Side-chain swaps in a nanobody against a Pseudomonas reductase

The target was the reductase component of 4-hydroxyphenylacetate 3-monooxygenase from Pseudomonas aeruginosa.

Target sequence: MSQLEPRQQAFRNAMAHLSAAVNVITSNGPAGRCGITATAVCSVTDSPPTLMLCINRNSEMNTVFKANGRLCVNVLSGEHEEVARHFAGMTEVPMERRFALHDWREGLAGLPVLHGALANLQGRIAEVQEIGTHSVLLLELEDIQVLEQGDGLVYFSRSFHRLQCPRRAA

Starting nanobody, numbered sequentially rather than by an antibody scheme: QVQLQESGGGLVQPGGSLRLSCAASGFTFSDAYMSWVRQAPGEGREWVSGIGWDGGSTDYADSVKGRFTIARDNVKNTLYLLMDSLKSDDTAVYYCAKVELPEGFDGGDPSKSWGQGTQVTVSS

This is the structural model for those sequences.
């Protein structure tokens, strides 16, 4: 029955219309320095501040993230579409070079923190649940930095879009 | 069935120019992210350039910035790579690729469909 299941295709098409902020999730630790572009990031609660991340189990970074135990979620600005393409694996740029192409600083426990991101959310993995092809990670935040203004970067209908934020004179 | 056919390669002197073409069929070209990737003898594949569906999002490897221009014609379903100021280091087989953009990003590598490639040789 199932070369391409109609429900699987319908689900993928529906999710393509679920507009999402674009992030780069970074880590460093015993398993090394790495990062990936991700859109499956959701606020869970602010008490304590906790995010949910869904990471493909076939990604090598899934294992690295779990072994390192700490992550930074860098919420991308509209200026970071190139960063998003590199960390998504669209450009064949090797991992080490991806960090050399943009400005990064050292965060908690050596986490790579992207300069100019709309927010940098550093935390530890508190829980992991395996569901089908993905791991659901609960990230309890330890440090939160927010940029006061900037354009957003959104993924919608399988395309990147800059979301321009109106700017008023400060 | 995705089909990609590159053409326009050849032998050129350093400083010369070439225009590569990639004829595409078997998918909706105007919806696709397309790229050029090259492979020199004995080396891995190196991404050269990419272009978004409407031609507005272009990107280049540092090694080719300012010398190469990626373009697309969504009426003719054709991807182009305009190569100027060619160097011996540009000698490679150049592949056209369709990059399958997912419904969202989750750390998985994007699927890619490749053409058969066209040889570019820059010889002094």
């Amino acid at each position: 029955m199932s070369q391409l299941e109609p429900r699987q295709q319908a689900f993928r098409n529906a999710m393509a219309h679920l507009s999402a902020a674009v992030n780069v999730i970074t880590s460093n630790g015993p398993a090394g320095r790495c990062g990936i572009t991700a859109t499956a990031v959701c606020s869970v609660t602010d008490s304590p501040p906790t995010l949910m991340l869904c990471i493909n189990r076939n990604s090598e970074m899934n294992t690295v993230f779990k072994a390192n135990g700490r992550l930074c979620v860098n919420v991308l600005s509209g200026e970071h579409e190139e960063v998003a393409r590199h960390f998504a694996g669209m450009t064949e740029v090797p991992m080490e070079r991806r960090f050399a192409l943009h400005d990064w600083r050292e965060g908690l426990a050596g986490l790579p923190v992207l300069h100019g991101a709309l927010a940098n959310l550093q935390g530890r993995i508190a829980e992991v649940q395996e569901i089908g092809t993905h791991s659901v990670l609960l990230l309890e935040l330890e440090d939160i930095q927010v940029l006061e203004q900037g354009d957003g970067l959104v993924y919608f209908s399988r395309s990147f879009h800059r979301l321009q934020c109106p700017r008023r004179a400060a | 069935q995705v089909q990609l056919q590159e053409s326009g390669g050849g032998l050129v002197q350093p400083g010369g120019s070439l225009r590569l073409s990639c004829a595409a069929s078997g998918f909706t070209f105007s919806d696709a992210y397309m790229s050029w990737v090259r492979q020199a003898p004995g080396e891995g594949r190196e991404w050269v350039s990419g272009i978004g569906w409407d031609g507005g999002s272009t990107d280049y490897a540092d090694s080719v910035k300012g010398r190469f221009t990626i373009a697309r014609d969504n009426v003719k379903n054709t991807l182009y790579l305009l190569m100027d100021s060619l160097k011996s280091d540009d000698t490679a087989v150049y592949y056209c690729a369709k990059v399958e953009l997912p419904e969202g990003f989750d750390g998985g590598d994007p699927s890619k469909s490749w053409g058969q490639g066209t040889q570019v040789t820059v010889s002094s």

All structures and outcomes reported here were predicted computationally and have not been verified by measurement.

The first mutant changed the binder's Trp53 to His, Pro102 to Leu, Glu103 to Gly and Gly108 to Val, and the predicted result was a large loss of binding relative to the starting parent sequence. Trp53 and the Pro102 backbone had hydrogen-bonded to target Ser159 and Tyr155, respectively, while Glu103 lay against target Arg12, Met15 and Ala16. The mutant could not be placed reliably on the target, and no single swap could be blamed.

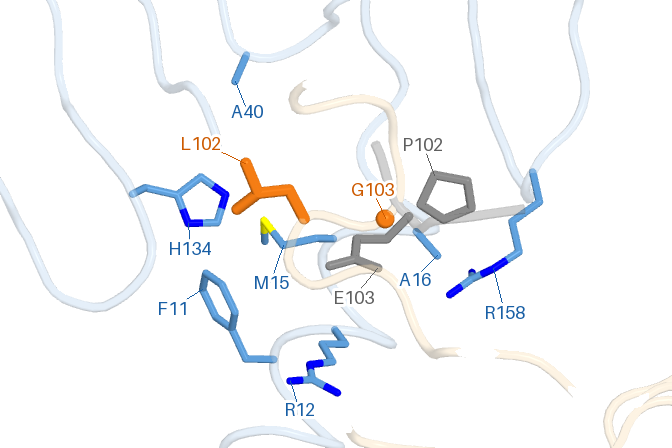
Glu103 to Gly and Pro102 to Leu near target Arg12, Met15 and Ala16, with old side chains gray, new ones orange and target residues blue. Here and below, any dashes link polar atoms that lie close in one sampled model; a bond that most other predictions lack is treated as absent in the text.

Glu100 to Asp, in the binder's CDR3 loop, gave stronger predicted binding than the parent sequence. Neither residue held a steady contact with the target, and a like-charge approach to target Glu82 merely passed from binder Asp59 to Asp62, so the contacts did not explain the gain. Asp100 was carried forward.

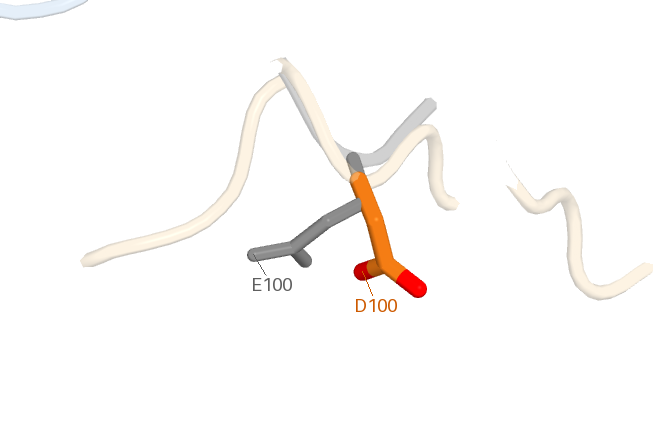
Glu100 to Asp, with no target residue near enough to be drawn.

The Gly108 to Val mutant was set against the new parent sequence, and its modelled binding was about the same. Valine rested against target Asn56, Asn58 and Ser59, a patch that glycine had only grazed, but binder Phe105 lost its packing on target Thr39. These changes may have offset each other, and the swap was not kept.

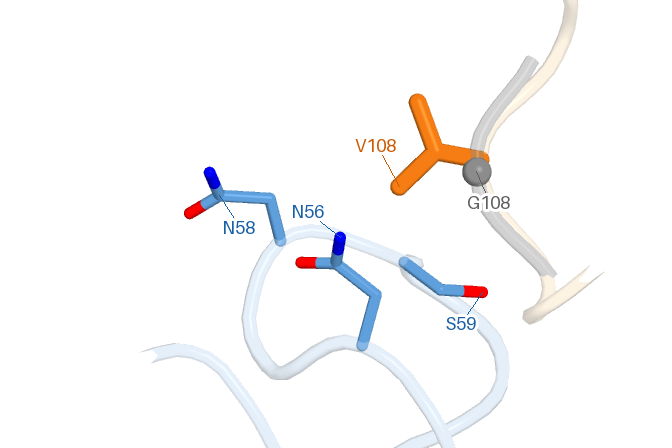
Gly108 to Val beside target Asn56, Asn58 and Ser59.

Taken together, Glu103 to Pro, Gly108 to Val, Ser111 to Arg and Lys112 to Arg gave a mutant expected to bind about as tightly as the parent sequence. Pro103 covered the same target residues as glutamate, Val108 repeated its earlier packing, and Arg111 only brushed target Met1. Arg112 kept the salt bridge to target Glu92 and added a hydrogen bond to the target's Met90 backbone. The extra contacts brought no net benefit, and the parent sequence stood.

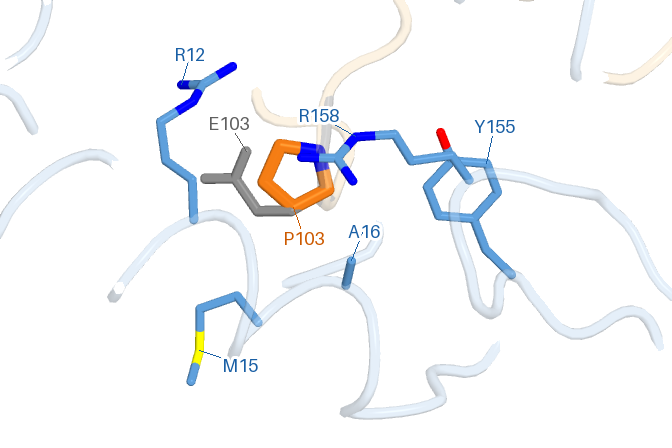
Glu103 to Pro against target Arg12, Met15 and Ala16.

Binding was next computed for Asp106 to Phe, and the result was a large loss relative to the parent sequence. Aspartate had hydrogen-bonded to target Asn56 and His134. Phenylalanine kept the backbone pairing with Asn56 and packed against target Ala40, Cys54 and His134, but its ring could not supply the side-chain hydrogen bonds. This site appeared to suit a small polar residue better, and the swap was dropped.

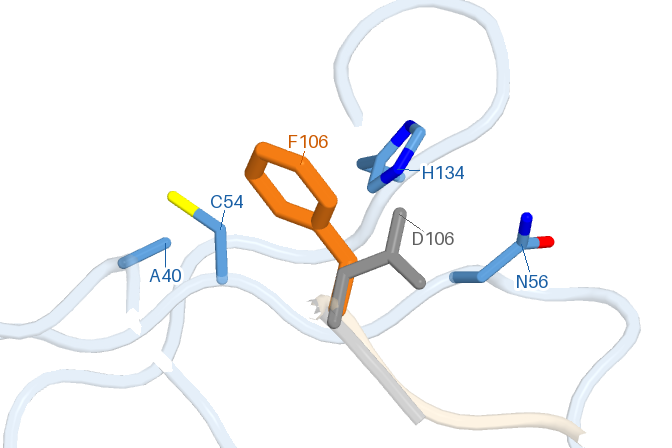
Asp106 to Phe among target Ala40, Cys54, Asn56 and His134.

Against the parent sequence, Phe105 to Ile was predicted to bind more weakly. Isoleucine preserved the backbone hydrogen bonds to target Thr39 and still met target Thr37, Tyr155 and Phe160, but it no longer reached Ala38, Ala88 or Met90. The smaller, branched side chain probably filled this largely nonpolar pocket less completely than the aromatic ring, so Phe105 stayed.

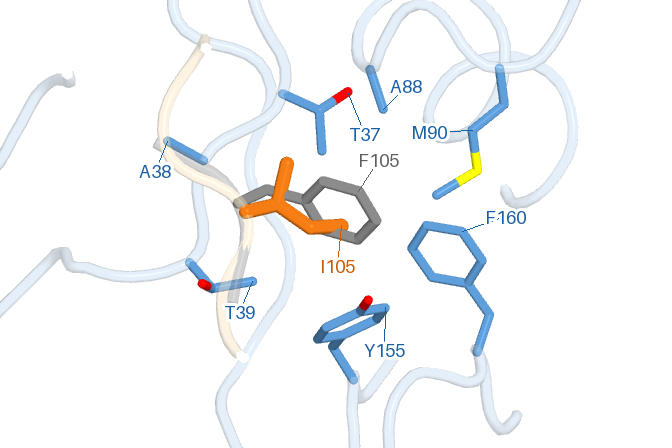
Phe105 to Ile with target Thr37, Ala38, Thr39, Ala88, Met90, Tyr155 and Phe160.

A mutant combining Pro102 to Leu, Glu103 to Pro, Gly104 to Trp and Lys112 to Phe was compared with the parent sequence, and its modelled binding was inferior. Leu102 and Trp104 added packing around target Arg12, but Phe112 gave up the salt bridge to target Glu92 and the hydrogen bond to target Gly89. The polar losses may have outweighed the new packing, although the swaps were not separated. None was kept.

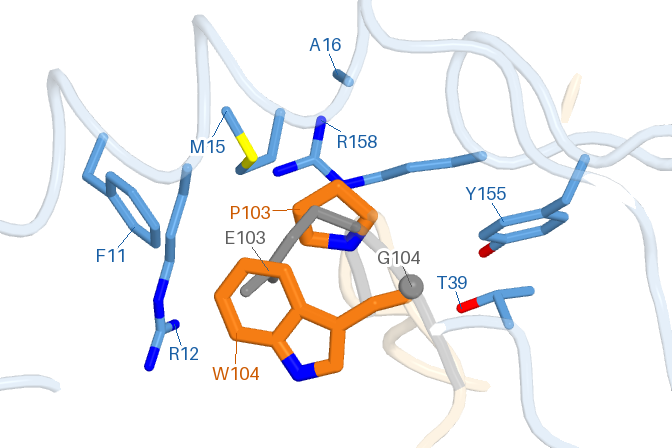
Glu103 to Pro and Gly104 to Trp near target Phe11, Arg12, Met15 and Ala16.

Taken alone, Pro102 to Ile was expected to bind far less tightly than the parent sequence, and it was discarded. The backbone hydrogen bond to target Tyr155 survived, so the local contacts offered no explanation. Farther away, binder Asp59 lost its salt bridge to target Arg85. Proline restricts the backbone, and its role here may have been to hold CDR3 in shape.

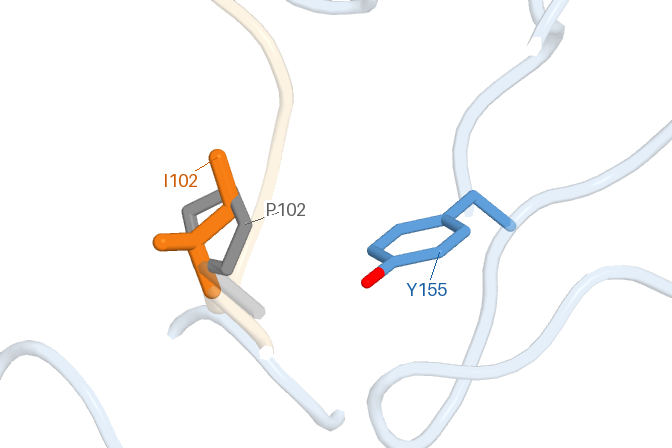
Pro102 to Ile beside target Tyr155.

For Gly52 to Asp, Glu103 to Pro, Ser111 to Arg and Lys112 to Arg together, the predicted result was a slight gain in binding over the parent sequence. Asp52, in CDR2, took over the salt bridge to target Arg85 from binder Asp59, despite lying near the like-charged target Glu81. Binder Ser57 gained a hydrogen bond to the same arginine, and Arg112 added packing against target Glu92. No swap could be credited alone, and all four were carried forward.

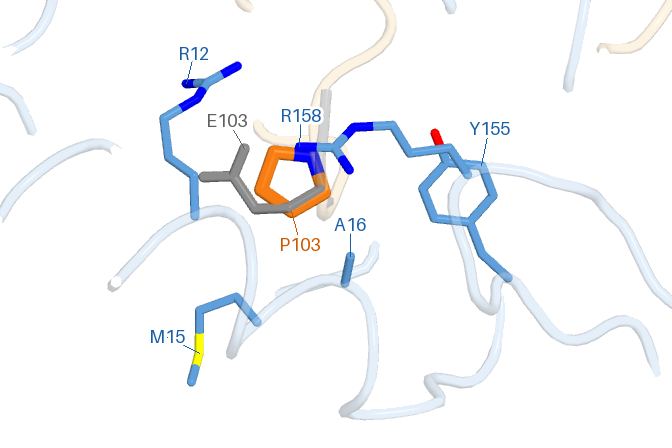
Glu103 to Pro with target Arg12, Met15, Ala16, Tyr155 and Arg158.

The reversal Pro103 to Glu was equivalent to the updated parent sequence in computed binding. Both side chains lay against target Arg12, Met15 and Ala16, suggesting that packing mattered more there than charge. Binder Asp52 and Ser57 lost their bonds to target Arg85 while other contacts formed, with no evident net cost. Pro103 remained.

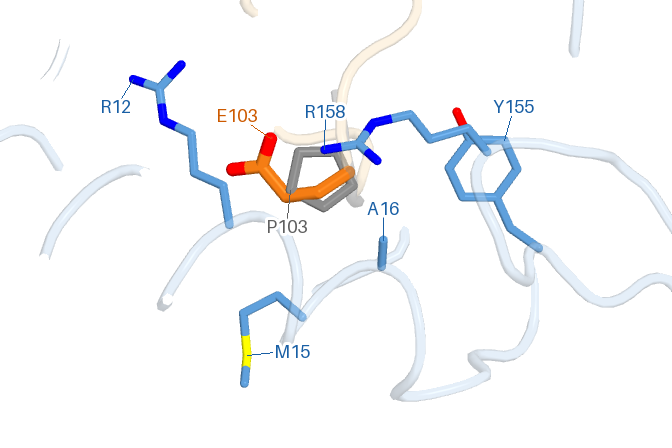
Pro103 to Glu against target Arg12, Met15 and Ala16.

When Trp53 to Arg, Pro103 to Gly, Gly104 to Pro and Gly108 to Val were jointly set against the parent sequence, predicted binding was inferior. Arg53 hydrogen-bonded to the backbone of target Ser157 in place of the earlier bond to Ser159, and Gly103 only skimmed the surface that proline had covered. Lost packing and altered loop flexibility were plausible causes, but neither was isolated. The mutant was set aside.

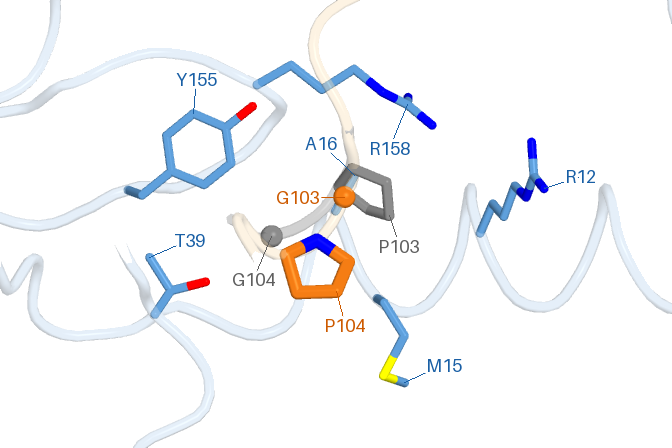
Pro103 to Gly and Gly104 to Pro near target Arg12, Met15, Ala16 and Thr39.

On its own, Pro102 to Trp was expected to bind less tightly than the parent sequence. The indole reached target Phe11, Arg12 and His134, but the backbone hydrogen bond to target Tyr155 disappeared, as did that from binder Leu101 to target Arg158. As with isoleucine, a larger hydrophobic residue seemed a poor substitute for proline's backbone geometry, and Pro102 was retained.

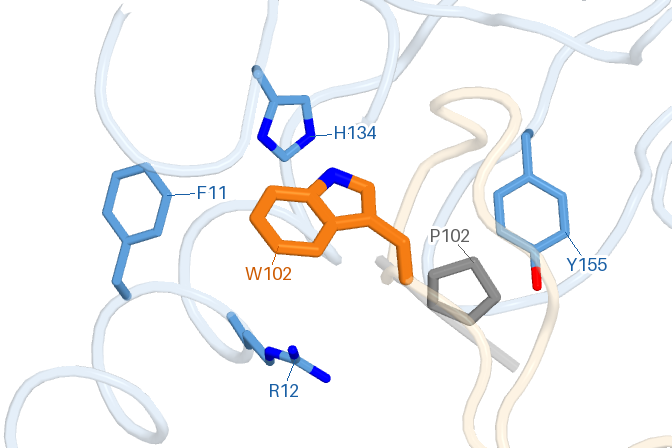
Pro102 to Trp among target Phe11, Arg12, His134 and Tyr155.

Binding was then modelled for Asp106 to Ser, and the result was a slight gain over the parent sequence. Serine kept the backbone pairing with target Asn56 and the hydrogen bond to target His134, gave up the other contacts with Asn56, and packed against target Ile55. Elsewhere, binder Asp31 gained a salt bridge to target Arg158. Alongside the phenylalanine result, this suggested that the position favored a small hydrogen-bonding side chain and did not require a charge. Ser106 was carried forward.

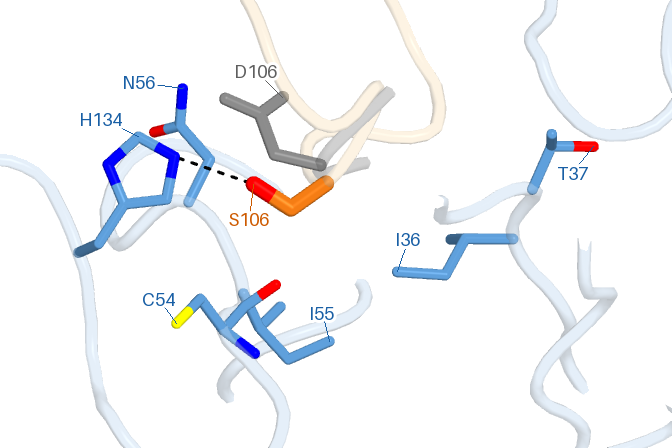
Asp106 to Ser beside target Ile55, Asn56 and His134.

Compared with this parent sequence, Asp109 to Val was weaker in predicted binding and was not adopted. Aspartate had made only glancing contact with target Met61 and Ala88, and valine made no lasting contact. The binder shifted on the target, and its Asp31 lost the salt bridge to target Arg158, so Asp109 may have helped indirectly by positioning the loop.

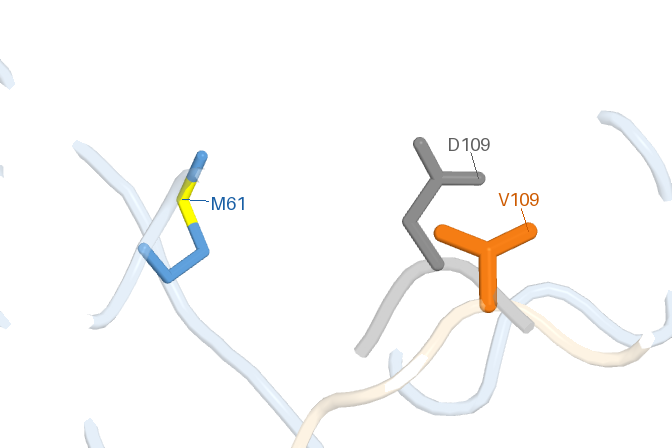
Asp109 to Val near target Met61.

The Arg111 to Thr mutant was set against the same parent sequence, and its computed binding was inferior. Arginine had only grazed target Asn58, and threonine held no steady contact. Binder Gln1 and Asp31 lost their links to target Gln3 and Arg158, respectively, which suggested an indirect effect. Arg111 stayed.

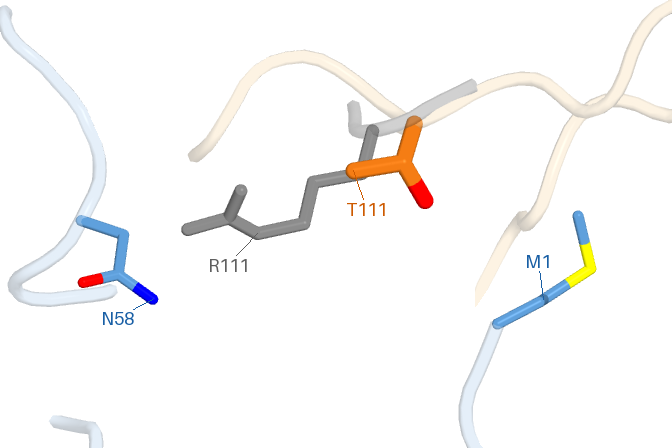
Arg111 to Thr near target Met1 and Asn58.

The best design overall carried Gly52 to Asp, Glu100 to Asp, Glu103 to Pro, Asp106 to Ser, Ser111 to Arg and Lys112 to Arg. It was predicted to bind far better than the starting nanobody, with a confidently modelled interface in which Asp100 now formed a salt bridge to target Arg12.

Final sequence: QVQLQESGGGLVQPGGSLRLSCAASGFTFSDAYMSWVRQAPGEGREWVSGIDWDGGSTDYADSVKGRFTIARDNVKNTLYLLMDSLKSDDTAVYYCAKVDLPPGFSGGDPRRSWGQGTQVTVSS

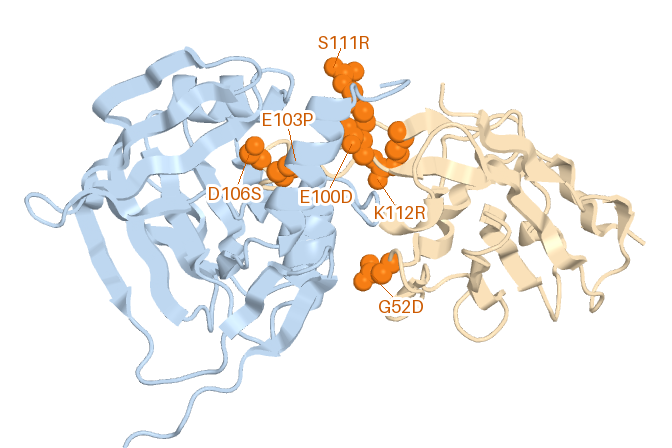
The final complex, with the target pale blue, the binder pale orange and side chains that differ from the start as orange spheres.

The predictions favored an interface carried mainly by CDR3. The binder did best with proline at 102, an aromatic ring at 105 against target Tyr155 and Phe160, and a small polar residue at 106 beside target Asn56 and His134. Position 103 accepted proline or glutamate, and 108 accepted glycine or valine. Around this core, the favored design paired opposite charges: binder Asp31, Asp52 and Asp100 with target Arg158, Arg85 and Arg12, respectively, and binder Arg45 and Arg112 with target Glu92, although the worth of each pair was not established.

The predictions disfavored replacing the binder's Pro102 with larger hydrophobic residues, trimming Phe105 to isoleucine or putting a bulky ring at 106. They also favored keeping Asp109 and Arg111 despite their scant contacts. Replacements of Gly104 appeared only in combinations predicted to bind more weakly, which made glycine the cautious choice. Added hydrophobic contact was not by itself enough to improve predicted binding to this target.